# Nanobody mutations at the interface with HypA

The target was the hydrogenase maturation factor HypA.

Target sequence: MHELAITEDILTAALDAARRAGARAIRRLHLMLSSASHIEPETVRLHFTLISRGTPAEGAELVFNTRAVEQVCRHCGRVFTATSDLTCPACGAPALPEPADHEMTLEDIDVDVPAERS

Starting nanobody (both chains numbered sequentially): EVQLVESGGGLVQAGGSLRLSCAASGFSISNSNAYWYRQAPGKEREWVAAIHKGGSTEYADSVKGRFTISRDNSKNTVYLQMNSLKPEDTAVYYCNVLYEDEDGGWKLYWGQGTQVTVSS

Structure prediction before any mutation:
């Protein structure tokens, strides 16, 4: 369900951005994926393919770029890059989870714009 | 205001049938994608069926051959015909619609859900 809601948010954001640009089609979505996220890109791709049909986003390519999330361990003080395991690599203490609205975000879209007729 | 109202849920014995309805108001269902999702107790919400703007349909593997999604534009309503029901189909069923408004914006709405309970 987590991936379902995020995929819906991404689709609606992309469609809104394309409307604001006057675009007739979206070719590509550039998505930022947090290193601390447990979201599976392939699950997002499958759901996106389903819900984008019949919209300007149908057939758009999803490009995932990972963002490294640094944390300071609350137990041992180690600075580390958080991963989906959500544990400190030095001492094994729990790391902080990524807020839901920061796990995956739409950074940009590549679009087609309609040709002018008159 | 936009509203989606599900109905048609209830208690049914295994092997039985139910037809769910999702009545839309405030927009036309004809230029939309519509979906059914379900959520069983203690589980995450899962996709069940889709009907797209062009009329094509898709189904989750667990319901293929048993469930049929359809749309009646004259009644502004999406349906889910559920046949050969199993206890595993017990869930709250949600209607979900993605539609294009008259300004070219895309909007996504959820219904409140309707309970389906399949007894063995």
């Amino acid at each position: 369900m987590h991936e379902l809601a995020i995929t819906e948010d991404i689709l609606t954001a992309a469609l809104d951005a394309a409307r604001r640009a006057g675009a007739r089609a979206i070719r590509r979505l550039h998505l930022m994926l947090s290193s601390a996220s447990h979201i599976e890109p392939e699950t997002v791709r499958l759901h996106f393919t389903l819900i984008s049909r019949g919209t300007p986003a149908e057939g758009a390519e999803l490009v995932f770029n990972t963002r490294a999330v640094e944390q300071v361990c609350r137990h041992c003080g180690r600075v580390f890059t958080a991963t989906s395991d959500l544990t400190c690599p030095a001492c094994g203490a729990p790391a902080l989870p990524e807020p839901a609205d920061h796990e995956m975000t739409l950074e940009d879209i590549d679009v087609d714009v309609p040709a002018e007729r008159s | 205001e936009v509203q989606l109202v599900e109905s048609g849920g209830g208690l049914v014995q295994a092997g039985g049938s139910l037809r769910l309805s999702c009545a839309a108001s405030g927009f036309s269902i004809s230029n939309s994608n519509a979906y059914w999702y379900r959520q069983a107790p203690g589980k995450e919400r899962e996709w069940v069926a889709a009907i797209h703007k062009g009329g094509s349909t898709e189904y989750a593997d667990s319901v293929k051959g048993r469930f049929t999604i359809s749309r009646d534009n004259s009644k502004n309503t999406v349906y889910l015909q559920m046949n050969s029901l199993k206890p595993e189909d017990t869930a709250v069923y949600y209607c979900n619609v993605l539609y294009e408004d008259e300004d070219g914006g895309w909007k996504l709405y959820w219904g409140q859900g309707t309970q389906v309970t399949v007894s063995s």

All structures and changes in binding described here were computed, and none was measured experimentally.

## CDR1 and CDR3

Trial 1 put asparagine in place of the nanobody's Tyr35 and histidine in place of its Gly104. Tyr35 lay against target Ile51 and hydrogen-bonded to its backbone, while Gly104 grazed target Arg19. The variant was predicted to bind much worse, so the starting sequence remained the working design. No reliable complex emerged. Asparagine can form hydrogen bonds, but probably lacked the ring's reach and nonpolar surface.

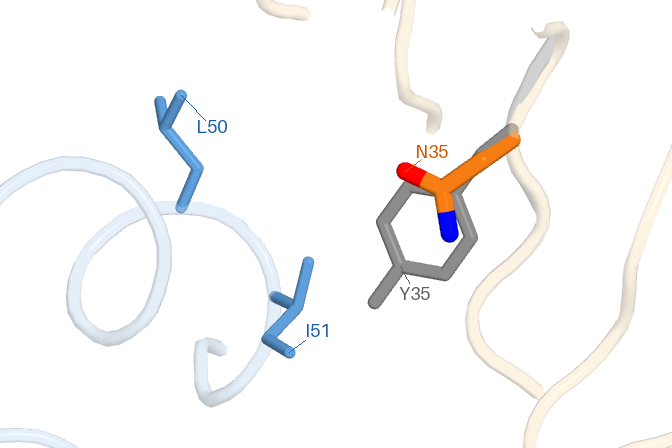
Asparagine in place of Tyr35 near target Leu50 and Ile51, with the old side chain gray, the new one orange and target residues blue. Dashes in these pictures mark polar contacts in a single prediction; some don't hold up in repeat predictions, and the text doesn't count them.

Trial 2 introduced tyrosine in place of Asn33, which hydrogen-bonded to the backbone of target Arg53, and glycine in place of Asp103, which lightly touched target Arg19. Predicted binding was much worse, and the pair was dropped. The binding mode was uncertain, but a bulky ring may have been unable to reproduce the short amide's backbone bond.

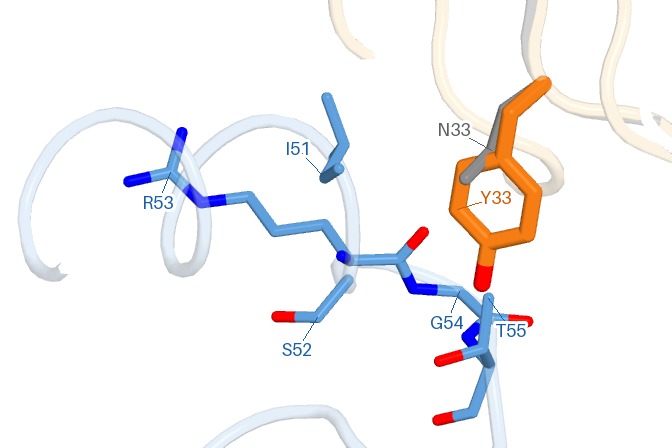
Tyrosine in place of Asn33, overlaid on the earlier pose beside target Ile51 to Thr55.

Trial 3 combined proline in place of Tyr35, the partner of target Ile51, with arginine in place of Leu98, which skimmed target Leu11, Leu15, Ile51 and Thr55. This variant was also predicted to bind much worse and was discarded. It could not be placed reliably. Proline may have distorted the strand as well as removing the ring, and arginine brought charge toward a largely nonpolar patch.

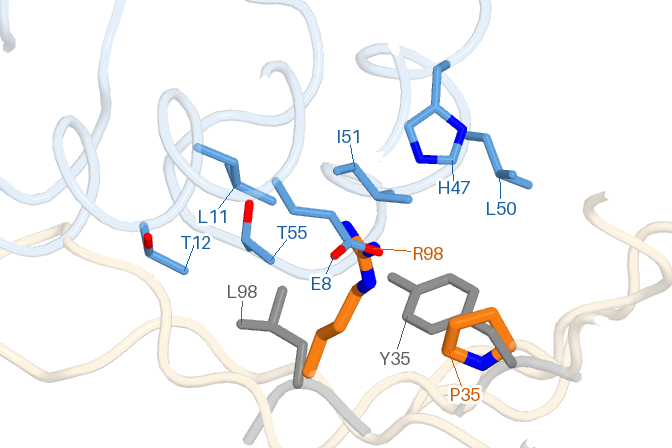
Arginine in place of Leu98 and proline in place of Tyr35, overlaid on the earlier pose near target Leu11, Leu50, Ile51 and Thr55.

## CDR2 and the middle of CDR3

In trial 4, lysine went in place of His52, which rested against target Arg53, and phenylalanine in place of Gly104, at the fringe of target Arg19. The pair was rejected with much worse predicted binding. No dependable arrangement was found, although repulsion between the lysine and Arg53 was a plausible cause.

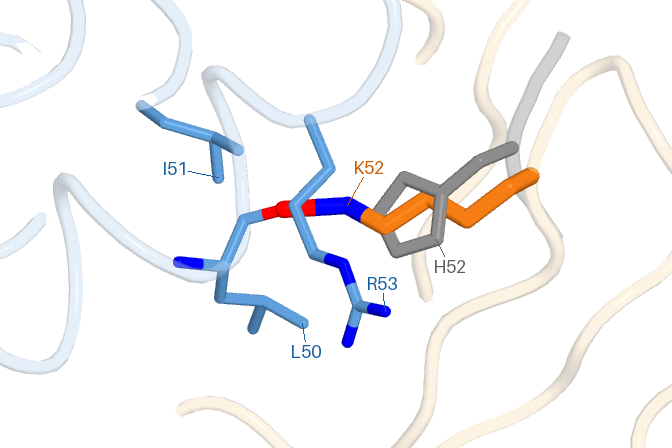
Lysine in place of His52 near target Leu50, Ile51 and Arg53.

Trial 5 used tryptophan in place of Glu58 and alanine in place of Trp106. Glu58 formed a salt bridge with target Arg53, and Trp106 covered target Leu15, Thr55 and Pro56. The variant was predicted to bind much worse and was not kept. Its position on HypA was unresolved. Losing either the charge pair or the broad ring could have been responsible.

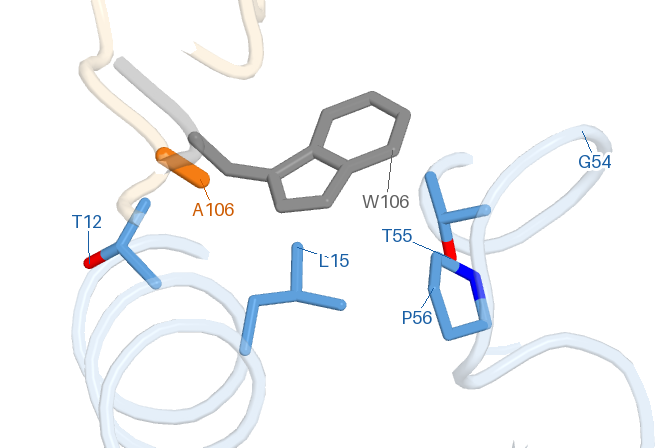
Alanine in place of Trp106, overlaid on the earlier pose near target Leu15, Thr55 and Pro56.

Trial 6 tested phenylalanine in place of Trp106, over that same patch, with arginine in place of Leu108, which lay against target Glu8 and Thr12. Predicted binding was worse, and the working design stood. The new contacts could not be established. Phenylalanine offered a smaller ring, and any attraction between arginine and Glu8 apparently did not compensate.

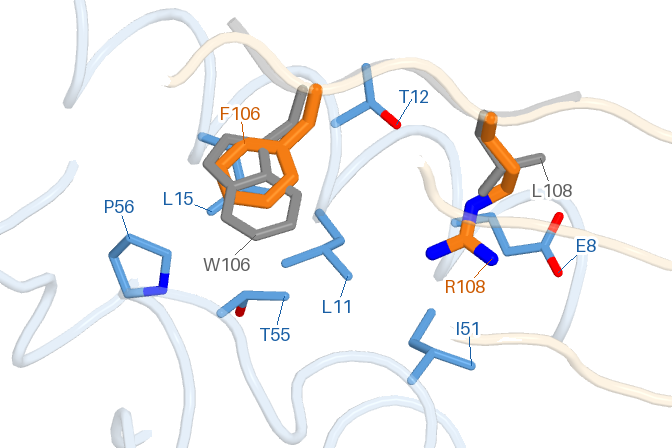
Phenylalanine in place of Trp106 and arginine in place of Leu108 near target Glu8, Thr12, Leu15, Thr55 and Pro56.

Trial 7 again put proline in place of Tyr35, beside target Ile51, now with arginine in place of Gly105, which brushed target Arg19. The combination was predicted to bind much worse and was set aside. It gave no trustworthy complex. Proline was common to this trial and trial 3, which cast suspicion on it, though the new arginine might also have repelled Arg19.

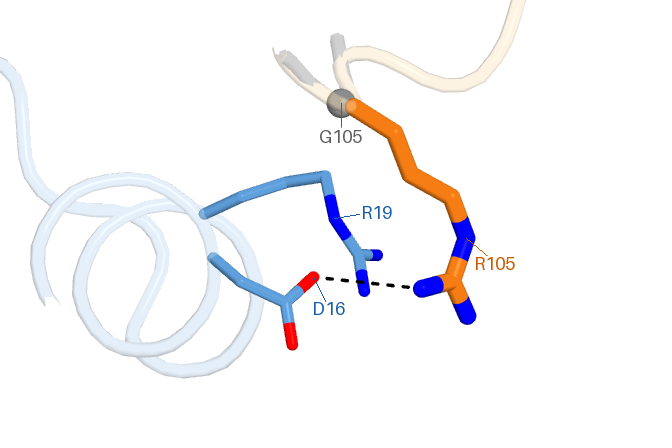
Arginine in place of Gly105 near target Asp16 and Arg19.

Trial 8 placed tryptophan in place of His52, against target Arg53, and aspartate in place of Gly54, which had no consistent contact with HypA. The variant was predicted to bind better and became the working design. Trp52 lay against both Leu50 and Arg53 of the target, while Asp54 just reached Arg53.

Elsewhere, the nanobody's Tyr35 gained contact with target Leu50, Ser56 hydrogen-bonded to target Arg53, and Trp110 met target Leu4, although Tyr37 no longer rested against target His47. The larger ring probably helped by spanning a leucine and an arginine, but its effect could not be separated from that of the added negative charge.

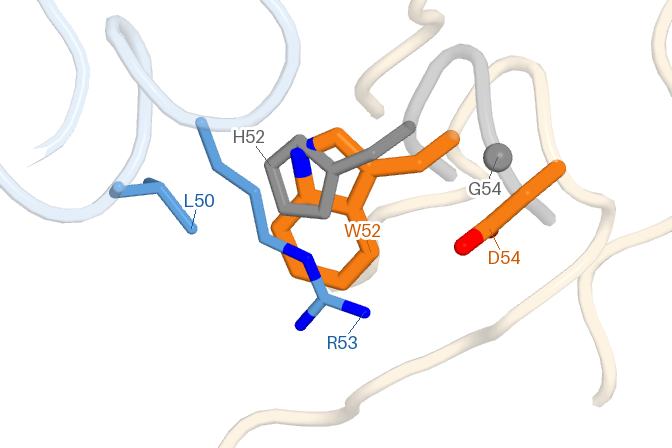
Tryptophan in place of His52 and aspartate in place of Gly54 near target Leu50 and Arg53.

## Around HypA's Leu50, Ile51 and Arg53

Trial 9 introduced aspartate in place of Tyr35, which now lay across target Leu50 and Ile51, and valine in place of Asp103, near target Arg19. With much worse predicted binding, the variant was abandoned. No convincing pose was obtained. A short, charged side chain was probably a poor match for those aliphatic target residues.

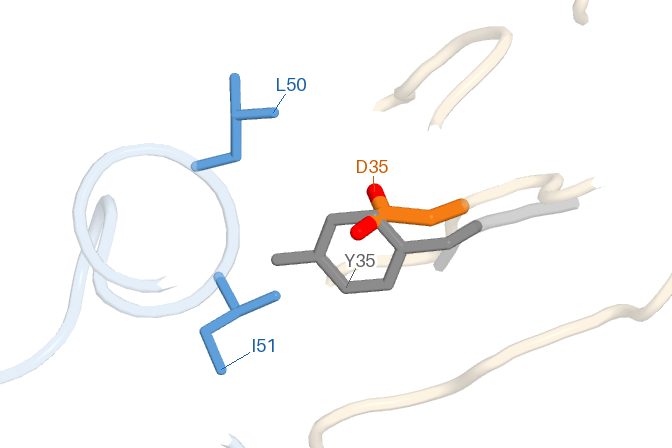
Aspartate in place of Tyr35 near target Leu50 and Ile51.

Trial 10 put valine in place of both Tyr35, on target Leu50 and Ile51, and Leu98, which grazed target Leu11, Ile51 and Thr55. The design was predicted to bind much worse and was not retained. Its orientation was uncertain. Both mutations kept nonpolar character but shortened the side chain, possibly leaving a gap around Ile51.

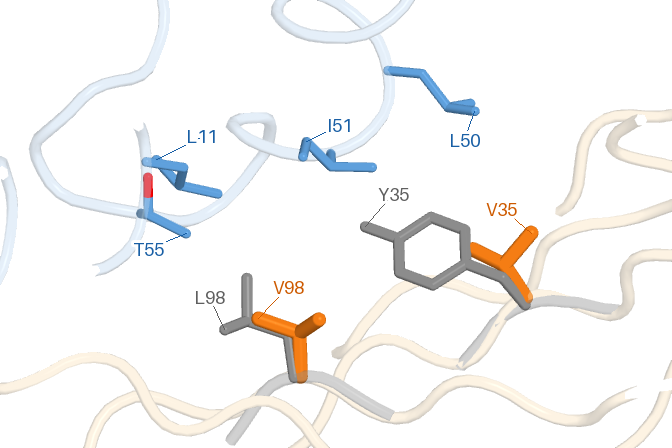
Valine in place of Leu98 and Tyr35, overlaid on the earlier pose near target Leu11, Leu50, Ile51 and Thr55.

Trial 11 paired serine in place of Asp54 with isoleucine in place of Glu58. Both acidic residues touched target Arg53 only lightly in the working design. Predicted binding was worse, so both were kept as they had been. Ser54 made no lasting contact, and Ile58 merely brushed target Leu50. The loss suggested that negative charge near Arg53 mattered even without close pairing.

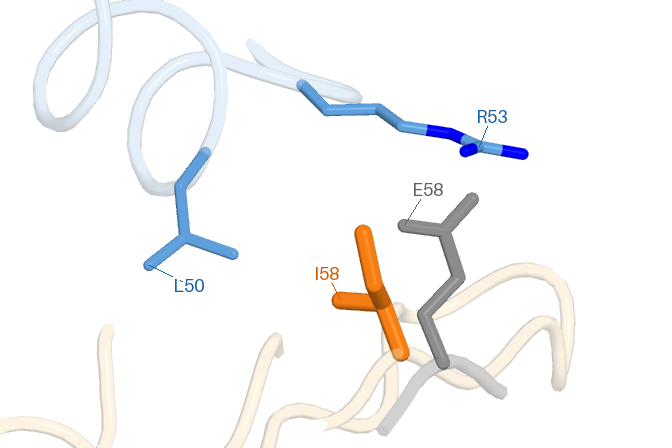
Isoleucine in place of Glu58 near target Leu50 and Arg53.

Trial 12 tried leucine in place of Tyr35, against target Leu50 and Ile51, and serine in place of Gly105, at the edge of target Arg19. This pair was predicted to bind much worse and was dropped. The complex was again poorly defined. Unless serine had disturbed the loop, even a sizeable aliphatic side chain seemed unable to stand in for tyrosine's ring and hydroxyl.

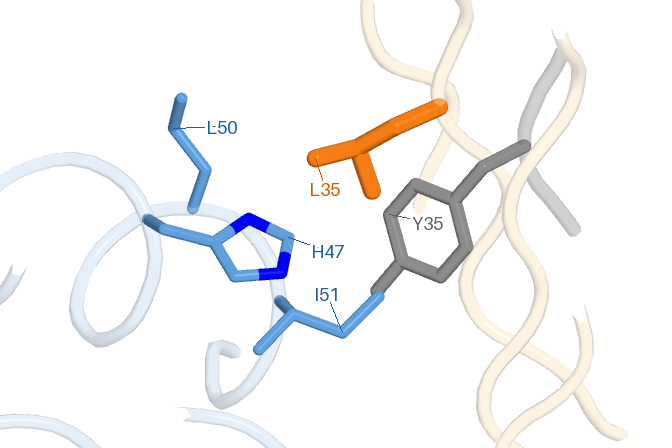
Leucine in place of Tyr35 near target His47, Leu50 and Ile51.

In trial 13, aspartate went in place of Trp52, which spanned target Leu50 and Arg53, and tyrosine in place of Trp106, which covered target Leu15, Thr55 and Pro56. Predicted binding was much worse, and neither mutation was adopted. No reliable structure showed the new contacts. Aspartate complemented the charge of Arg53, but the combined loss of ring surface probably outweighed this.

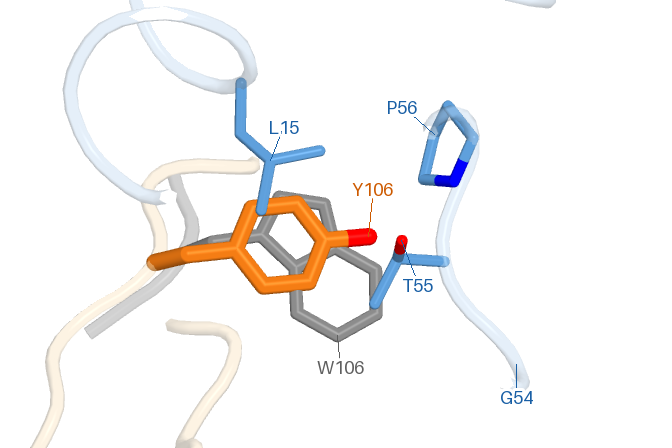
Tyrosine in place of Trp106 near target Leu15, Gly54, Thr55 and Pro56.

Trial 14 introduced aspartate in place of Ser56, which hydrogen-bonded to target Arg53, and histidine in place of Leu108, which rested against target Glu8. The variant was predicted to bind better and replaced the working design. Asp56 lay against Arg53 and formed a salt bridge with it, His108 kept the Glu8 contact, and the framework's Arg45 reached target Leu4. Exchanging a neutral hydrogen bond for a charge pair was the likeliest explanation, though histidine may have contributed.

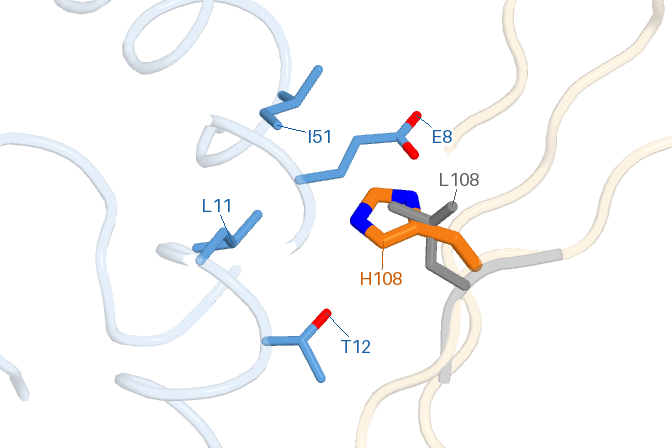
Histidine in place of Leu108 near target Glu8, Leu11, Thr12 and Ile51.

Trial 15 used leucine in place of Trp52 and alanine in place of Asn96, which grazed target Glu8. By now Trp52 hydrogen-bonded to the backbone of target Leu50 as well as covering Leu50 and Arg53. The variant was predicted to bind much worse and was discarded.

Leu52 touched only Arg53, and Ala96 had no consistent partner. The nanobody's Asp54 lost a salt bridge to Arg53 and Asp56 no longer lay against it, while Glu58 paired with it instead. Tyr35 moved its backbone hydrogen bond from target Leu50 to Ile51, and Tyr37 bonded to target His47. These shifts suggested that the tryptophan ring had helped organize its neighbors.

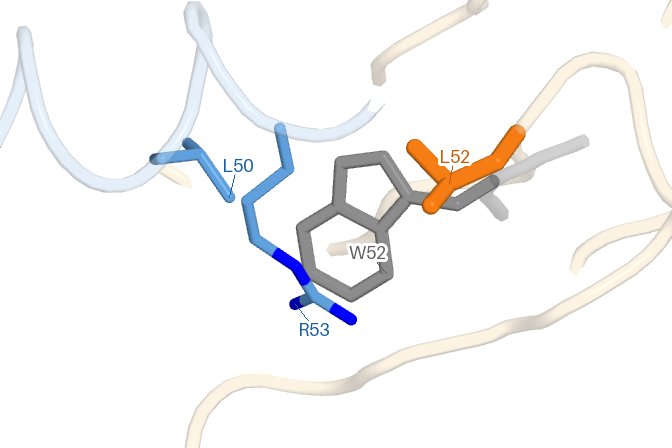
Leucine in place of Trp52 near target Leu50 and Arg53.

## The face of HypA's N-terminal helix

Trial 16 put valine in place of Trp106, on target Leu15, Thr55 and Pro56, and asparagine in place of His108, on target Glu8. Much worse binding was predicted, leaving the working design unchanged. The variant had no well-defined pose. Replacing both rings with small side chains probably left too little surface against the helix.

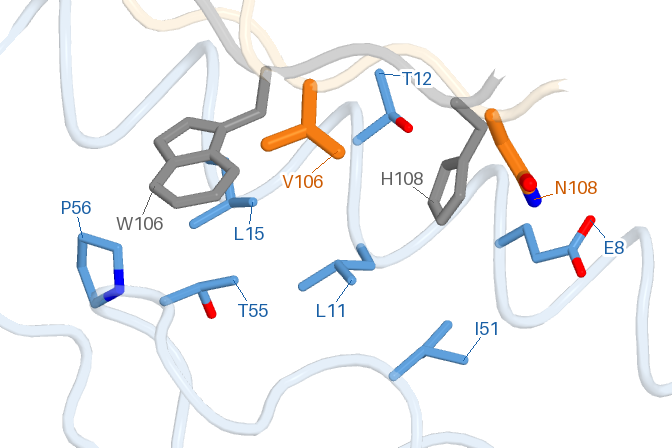
Valine in place of Trp106 and asparagine in place of His108 near target Glu8, Leu15, Thr55 and Pro56.

Trial 17 combined threonine in place of Tyr35 with glutamate in place of Leu98. Tyr35 lay on target Leu50 and Ile51 and bonded to the Leu50 backbone, while Leu98 skimmed target Leu11, Ile51 and Thr55. The pair was predicted to bind much worse and was rejected. Its placement was unreliable. Threonine's hydroxyl probably fell short of the backbone, and glutamate brought charge into mostly nonpolar surroundings.

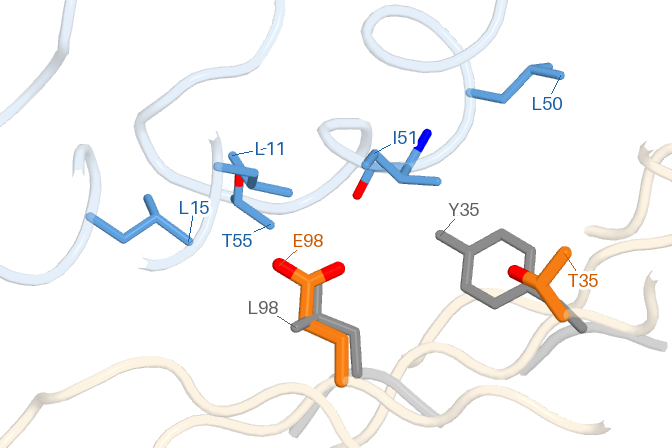
Glutamate in place of Leu98 and threonine in place of Tyr35 near target Leu11, Leu15, Leu50, Ile51 and Thr55.

Trial 18 tested tyrosine in place of Trp106, over target Leu15, Thr55 and Pro56, with arginine in place of His108, beside target Glu8. Predicted binding was worse, and the mutations were not carried forward. Both new residues kept their predecessors' partners, but Arg108 made no salt bridge with Glu8, and the nanobody's Tyr35 lost its bond to the target's Leu50 backbone. The contacts explained the decline only in part.

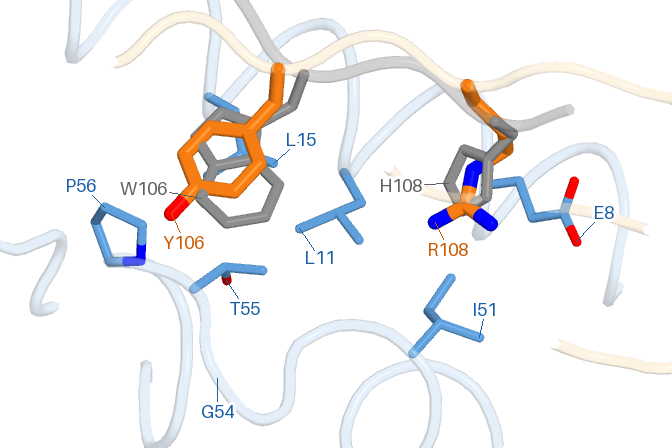
Tyrosine in place of Trp106 and arginine in place of His108 near target Glu8, Leu11, Leu15, Thr55 and Pro56.

Trial 19 introduced threonine in place of Ala34, which had no regular contact with HypA, and phenylalanine in place of His108, which touched target Glu8. The variant was predicted to bind better and became the working design. Phe108 lay against target Glu8, Leu11, Thr12 and Ile51, whereas Thr34 stayed clear of the target.

The nanobody's Arg45 shifted from target Leu4 to Met1, and Trp52 lost its bond to the target's Leu50 backbone. A nonpolar ring reaching both target helices probably accounted for the gain, although an indirect effect of threonine could not be excluded.

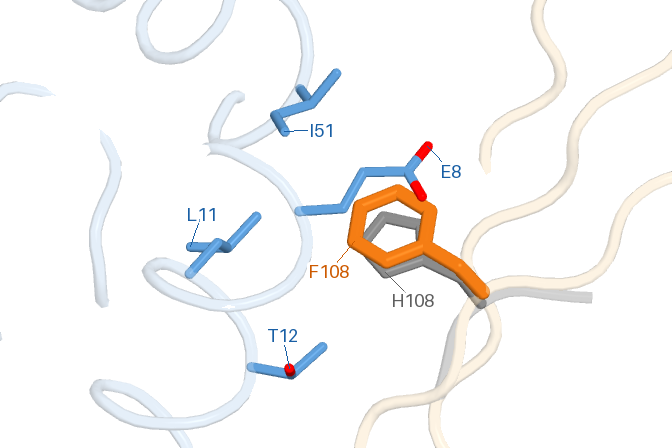
Phenylalanine in place of His108 near target Glu8, Leu11, Thr12 and Ile51.

## The whole interface

The design from trial 19 was the best overall. It carried Thr34, Trp52, Asp54, Asp56 and Phe108, had a confidently modelled interface, and was predicted to bind much better than the starting nanobody.

Final sequence: EVQLVESGGGLVQAGGSLRLSCAASGFSISNSNTYWYRQAPGKEREWVAAIWKDGDTEYADSVKGRFTISRDNSKNTVYLQMNSLKPEDTAVYYCNVLYEDEDGGWKFYWGQGTQVTVSS

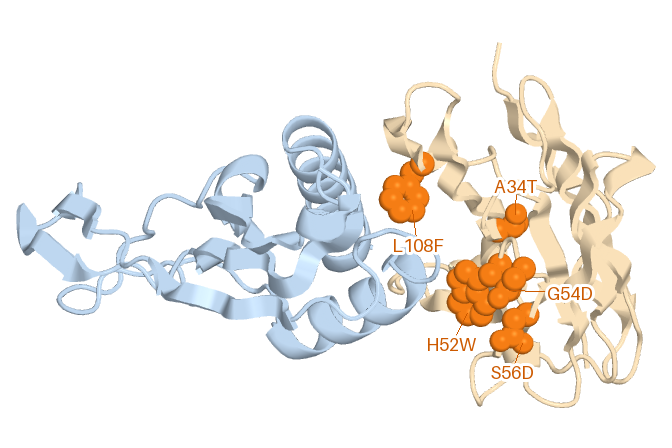
The final complex, with HypA pale blue, the nanobody pale orange and side chains that differ from the start shown as orange spheres.

Because mutations always came in pairs, the preferences at individual positions remained inferences. The predictions favored aromatic side chains over HypA's nonpolar surface: Tyr35 on target Leu50 and Ile51, Trp52 across target Leu50 and Arg53, Trp106 on target Leu15, Thr55 and Pro56, and Phe108 against target Glu8, Leu11, Thr12 and Ile51. They also favored negative charge around target Arg53, with salt bridges from Asp54 and Asp56 and a backbone hydrogen bond from Asn33. The nanobody's framework completed the interface, with Tyr37, Glu44, Arg45 and Trp110 along the target's N-terminal end and Trp47 on target Leu50.

The predictions disfavored every variant that replaced Tyr35, Trp52 or Trp106. They also argued against removing acidic residues near target Arg53, placing lysine beside it, putting charge at nanobody position 98, or relying on arginine at position 108 to pair with target Glu8.